The starting design is a 73-residue minibinder that rests two helices against a lipocalin-like domain-containing protein from Lewinellaceae.

Starting binder: NRLQRQLELLRKEYSPMMDLKFLRDIMKAFVQENEEQNGGDPKELAKIQKFFKKQMQKTEKRLQEVRQRRAQQ

Target: MRYLLFSVLTLLFVSSCINDGNAVDDTVTLEGQWELKRALRNNMETELLDGLVMNFQPDGKLETNLMGNETPGTYTWEGDEIITEGVKLPLTYTIKEMTDSTLNLRSRYQSYQFDFEMVR

Modelled complex:
Amino acid sequence: MRYLLFSVLTLLFVSSCINDGNAVDDTVTLEGQWELKRALRNNMETELLDGLVMNFQPDGKLETNLMGNETPGTYTWEGDEIITEGVKLPLTYTIKEMTDSTLNLRSRYQSYQFDFEMVR
Amino acid sequence: NRLQRQLELLRKEYSPMMDLKFLRDIMKAFVQENEEQNGGDPKELAKIQKFFKKQMQKTEKRLQEVRQRRAQQ
């Protein structure tokens, strides 16, 4: 019985460590302005989104020009996801990699998968 | 390698063609949202049409430039 409780606790720790493999560093902050370096649509490079900017403000405000957006929206950062609302194209982004200077995001829209290689 | 260069040139042409398809799909969704949320507000519709016309013109120009480069190979 005690070995089963220990094994369950160990499994919970292993699950937490698995999330570290998604390249989110606890000392790195999302807040600030990010600029698109490169975009993929369905795993093929596209220039369609060139000039894309995402500005994640500390108060939860999102400023972006995605698809001609002019009105500030909001974002929520939960685990490896960034959920956006109040903008022209409100997407949920999965963080694939995040460092001090790089932010690699993935989202879906209809039948499309997008990857955003953002830098600052 | 000549084959790898030809495949790369074809891939460069394919991307703006698919960008045009995406632009049509998302423009349709934005027009539909304007009808459902804003009652088809003609000022908002004009903004949507102007934005996507500009994006499609840019993308068509990129496609023509890629095709001209390929024709020179």

All structures and binding effects described here come from prediction rather than measurement. Helix 1 supplies most of the interface. Its F22 sits among the target's L48, M67, Y109, Y112 and F114, while its D19 pairs with target R41. Helix 2 adds aromatic packing on target M67 and salt bridges to target E47 and K88. Each design is compared with the baseline, the best design so far.

The first design combines S15M and A29S in helix 1. S15 hydrogen-bonds with target R41 and E45 through backbone groups, and A29 grazes target Y109 and Q110. Computed binding is about unchanged, and the baseline stays. M15 packs on target M44 and E45, while S29 hydrogen-bonds to Y109 and Q110, so the new contacts may simply offset the lost ones.

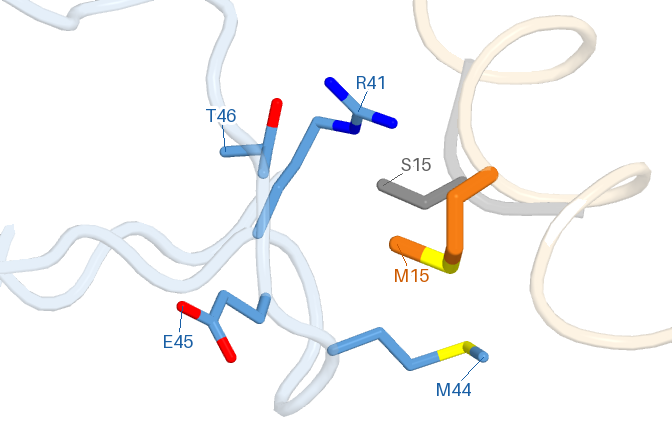
S15M beside target R41, M44, E45 and T46, with the old side chain gray, the new one orange and target residues blue. These views use one predicted model apiece and draw its polar contacts as dashes; some don't hold up in repeat predictions, and the text doesn't count them.

Next come F22M, in the target's hydrophobic and aromatic cluster, and E44Q, at the helix 2 salt bridge to target K88. The pair is predicted to be tolerated but brings no gain, and is set aside. M22 keeps target L48, Y112 and F114 and reaches R41, though it leaves M67 and Y109. Q44 has no steady partner. A flexible hydrophobe can apparently stand in for the ring, and the salt bridge seems dispensable.

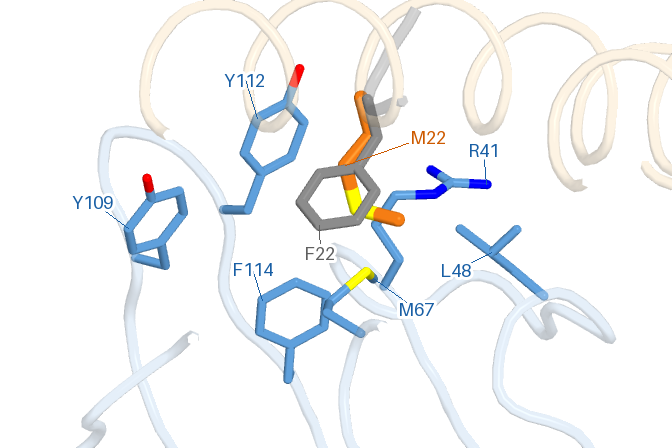
F22M among target R41, L48, M67, Y109, Y112 and F114.

N1S changes the binder's first residue, which makes no lasting target contact. The modelled interface is no better or worse, so N1 stays. Serine is equally disengaged.

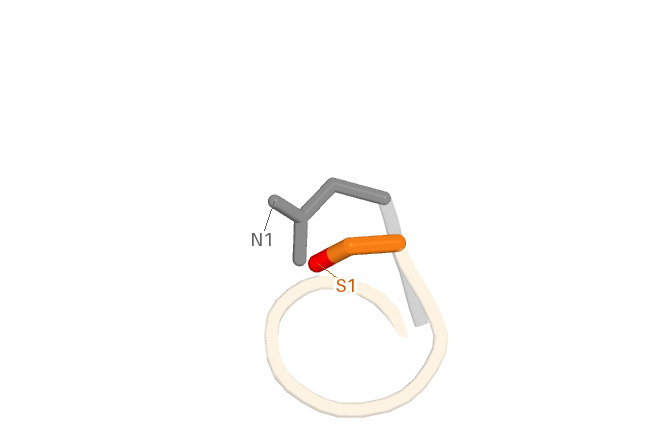
N1S, with the old binder laid onto the new pose and no target residue close enough to draw.

Y14F and F51Y remove one hydroxyl and add another. Y14 lies on target M44, and F51, in helix 2, on target M67 and G68. The prediction hardly moves, and neither is kept. Both rings retain their packing, and Y51 adds a hydrogen bond to the G68 backbone. The rings probably matter more than the hydroxyls.

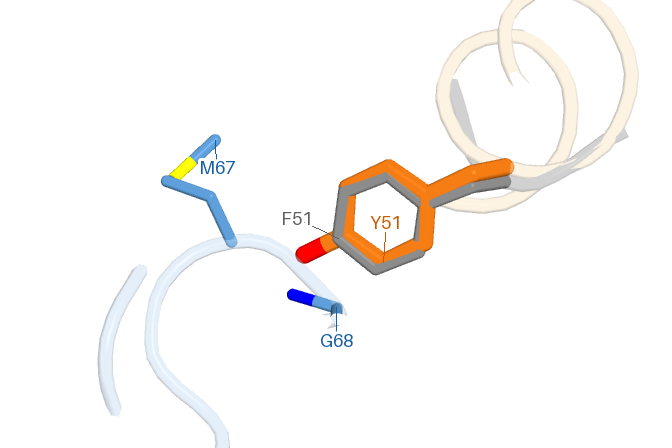
F51Y beside target M67 and G68.

F51T puts a small polar residue in place of that same ring over target M67 and G68. The result is a predicted loss, so F51 remains. T51 only brushes M67 and K88, while binder F30 loses M67 and binder E44 loses K88. Threonine seems too short to cover this loop or support the neighbouring contacts.

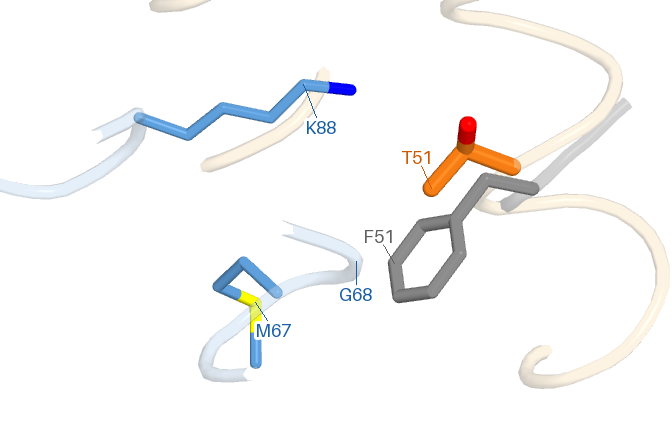
F51T with target M67, G68 and K88.

The following design pairs D19E with T59V. D19 bridges to target R41, hydrogen-bonds to T46 and packs on L48, which T59 skims from helix 2. Computed binding goes down, and both are dropped. The new residues keep the same partners, but binder S15 loses its hydrogen bonds and F22 trades target M67 for R41. The longer acid may shift helix 1, though its effect cannot be separated from the valine's.

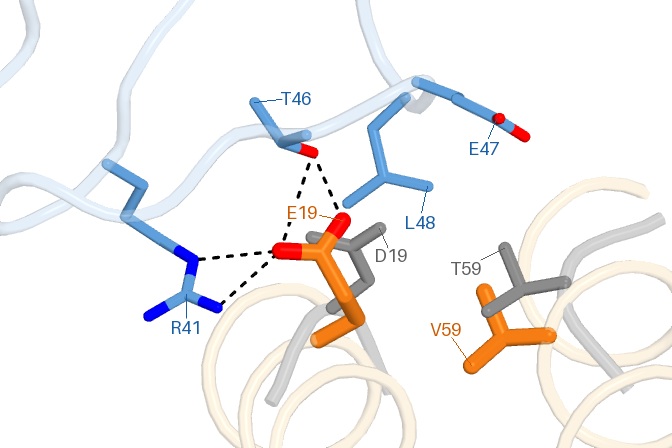
D19E and T59V near target R41, T46, E47 and L48.

F22R and L23M alter adjacent helix 1 residues, F22 in the aromatic cluster and L23 against target L48. The modelled interface deteriorates sharply, leaving no reliable binding mode, and the pair is discarded. A positive charge in a hydrophobic site near target R41 is the likely cause, although L23M may contribute.

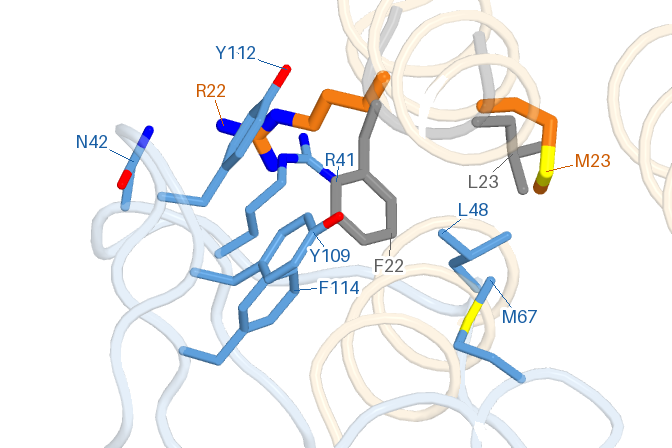
F22R and L23M laid onto the earlier pose, near target R41, L48, M67, Y109, Y112 and F114.

I26A and A29G shrink two side chains on helix 1. I26 packs against target M67, L89 and Y109, and A29 lightly meets Y109 and Q110. Together they give a predicted gain and become the baseline. A26 and G29 make only glancing contact, but binder D25 now packs on target Y112 and forms a backbone hydrogen bond with Q110. Binder F22 reaches target R41, while S15 loses its bond there. Less bulk may let the helix settle closer, though neither substitution can be credited alone.

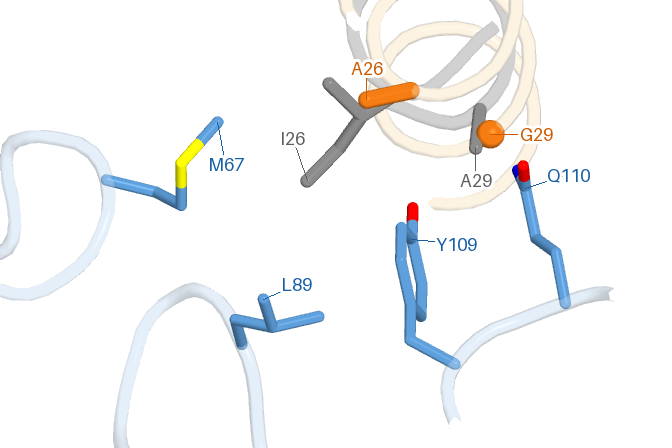
I26A and A29G facing target M67, L89, Y109 and Q110.

Q55E places an acid on helix 2, where glutamine just reaches target L48. A large predicted loss follows, with no dependable pose, so Q55 stays. The slight original contact does not explain this. Perhaps the charge is poorly accommodated beside a leucine and near acidic target E47.

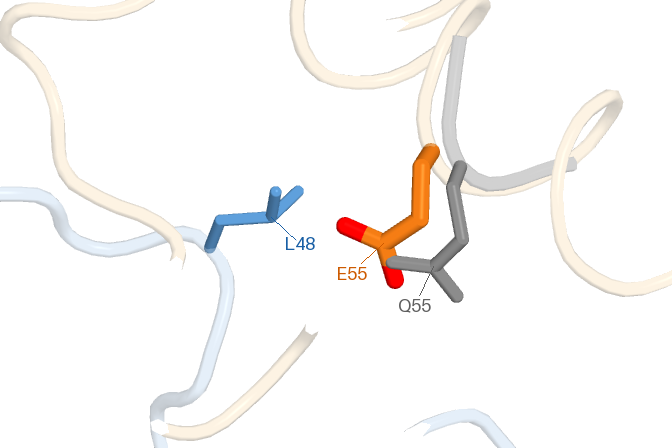
Q55E laid onto the earlier pose, beside target L48.

In the next design, L23F enlarges a residue resting on target L48, and R62L replaces the helix 2 partner of target E47. The combination is predicted to be severely damaging and is not kept. The binder can no longer be placed with confidence. Leucine cannot form the salt bridge, a plausible cause that this pair alone does not establish.

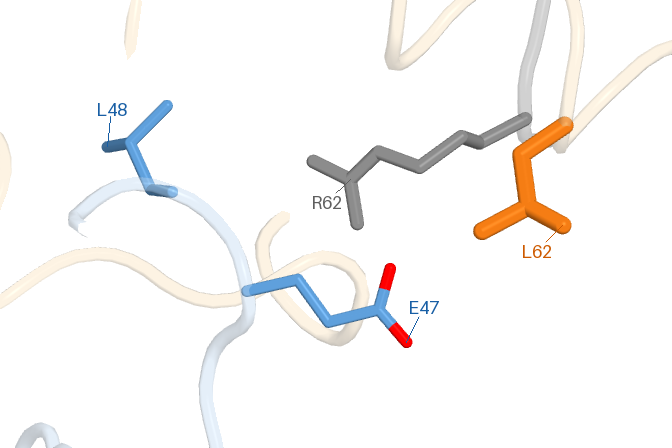
R62L laid onto the earlier pose, near target E47 and L48.

R70M lies late in helix 2, where arginine has no steady target partner. Computed binding holds level, and the baseline stands. Methionine also stays clear of the target, which probably explains the indifference.

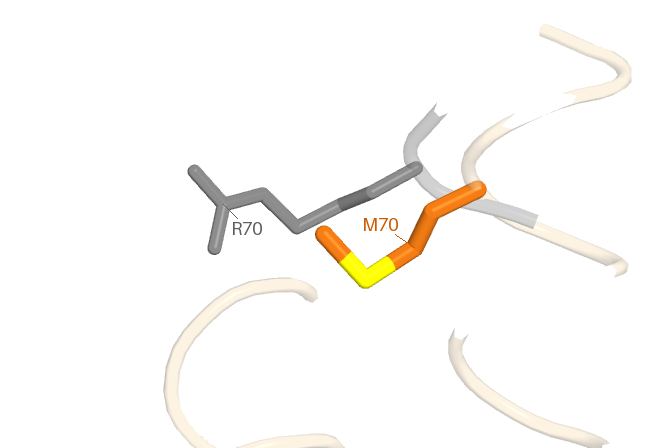
R70M, with no target residue close enough to draw.

D19V swaps a hydrophobe for the acid that engages target R41, T46 and L48. Computed binding falls steeply and no convincing pose survives, so D19 is retained. Valine can supply neither the salt bridge nor the side-chain hydrogen bond, suggesting that this polar anchor is central.

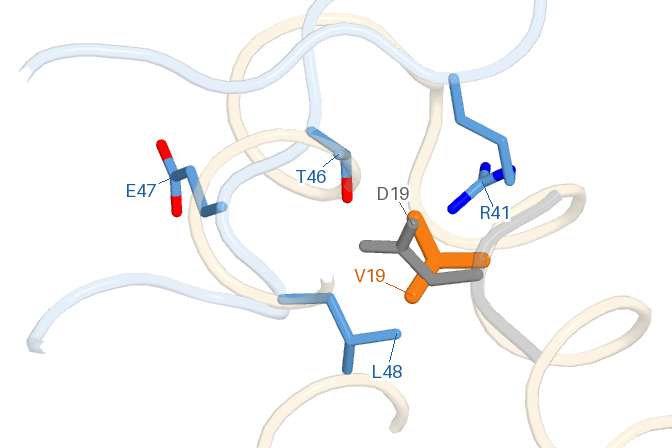
D19V laid onto the earlier pose, near target R41, T46, E47 and L48.

L10A trims a helix 1 residue with no regular target contact. It is predicted to be tolerated, without benefit, and is left behind. A10 is likewise outside the interface, so the target presumably has little to lose.

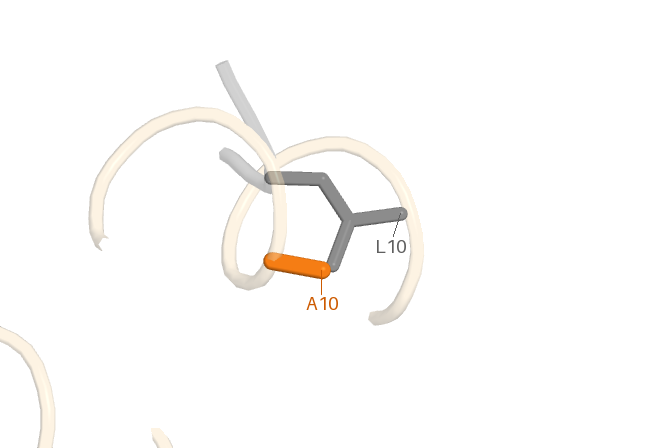
L10A, with no target residue near enough to show.

L23F returns, now with S15A. In the baseline, L23 touches target L48 and S15 hydrogen-bonds to the target's E45 backbone. The modelled interface is about as good as before, and the baseline holds. A15 merely grazes R41 and E45, while F23 covers both L48 and M67. Since the ring fits here, R62L becomes the likelier source of the earlier collapse.

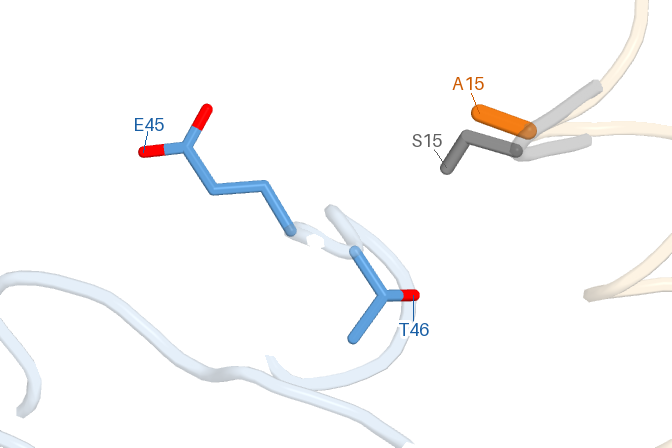
S15A beside target E45 and T46.

P16L replaces a helix 1 proline that has no steady target contact. It is predicted to be advantageous and joins the baseline. L16 packs on target E47, binder K12 gains a salt bridge to that glutamate, and S15 recovers its backbone bond with target R41. Leucine restores the backbone NH that proline lacks, so a more regular helix may help alongside the added packing.

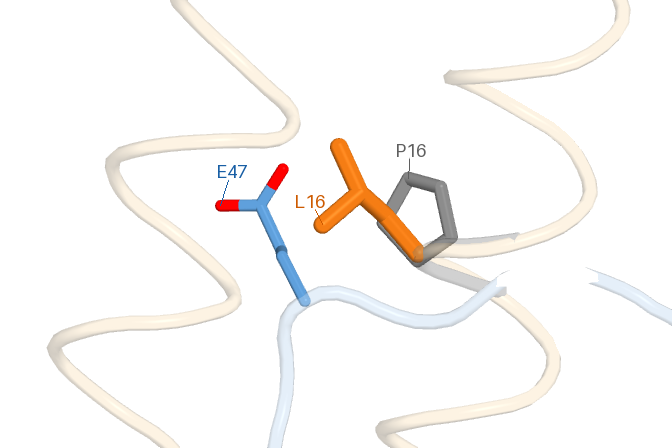
P16L beside target E47.

S15Q and A26F enlarge two helix 1 residues. S15 now contacts target R41, M44 and E45, while A26 sits lightly by Y109 and Q110. The modelled interface deteriorates, and neither is adopted. Q15 keeps only M44. F26 packs on target M67, Y109 and Y112, but binder K21, F22 and D25 lose their respective contacts with Y112, Y109 and Q110. The ring may crowd this patch, although S15Q could share responsibility.

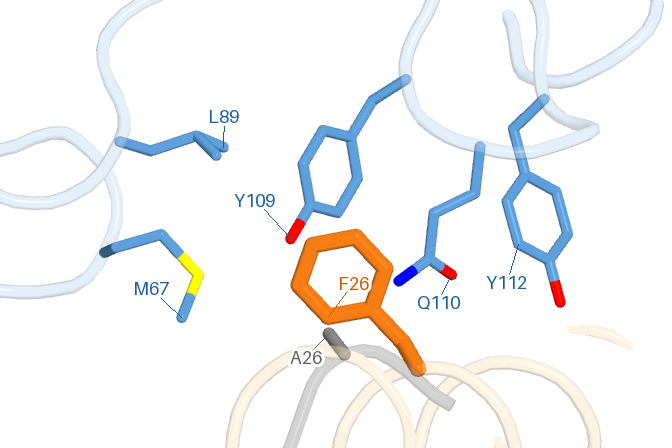
A26F among target M67, L89, Y109, Q110 and Y112.

The best design overall carries P16L, I26A and A29G. It shows a large predicted gain over the start and a confidently modelled interface.

Final binder: NRLQRQLELLRKEYSLMMDLKFLRDAMKGFVQENEEQNGGDPKELAKIQKFFKKQMQKTEKRLQEVRQRRAQQ

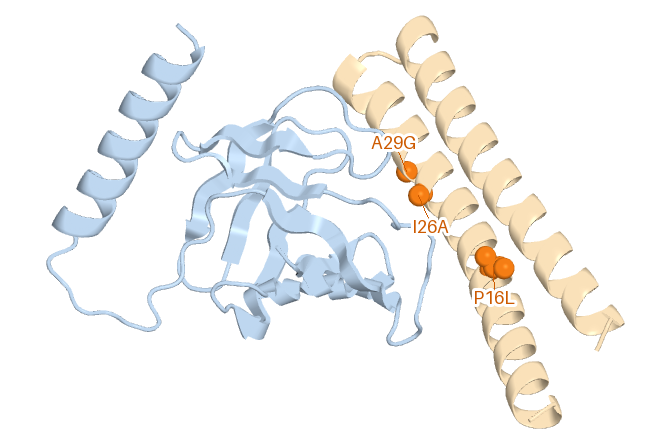
The whole final complex, with the target pale blue, the binder pale orange and side chains that differ from the start as orange spheres.

For this target, the predictions favor a hydrophobic centre bordered by matched charges. Binder position 22 suits phenylalanine or methionine against target L48, Y112 and F114, and position 23 suits leucine or phenylalanine. Position 51 needs bulk, with either phenylalanine or tyrosine covering target M67 and G68 alongside binder F30 and F52. Aspartate is preferred at 19 for target R41 and T46, and target E47 is best served by binder K12, L16 and R62. Small residues together at 26 and 29 appear to let binder D25 engage target Q110 and Y112. Binder positions 1, 10 and 70 seem to matter little. The predictions argue against valine at 19, threonine at 51, glutamate at 55 and keeping proline at 16. On weaker evidence from paired substitutions, they also disfavor arginine at 22, a large ring at 26 and losing the arginine at 62.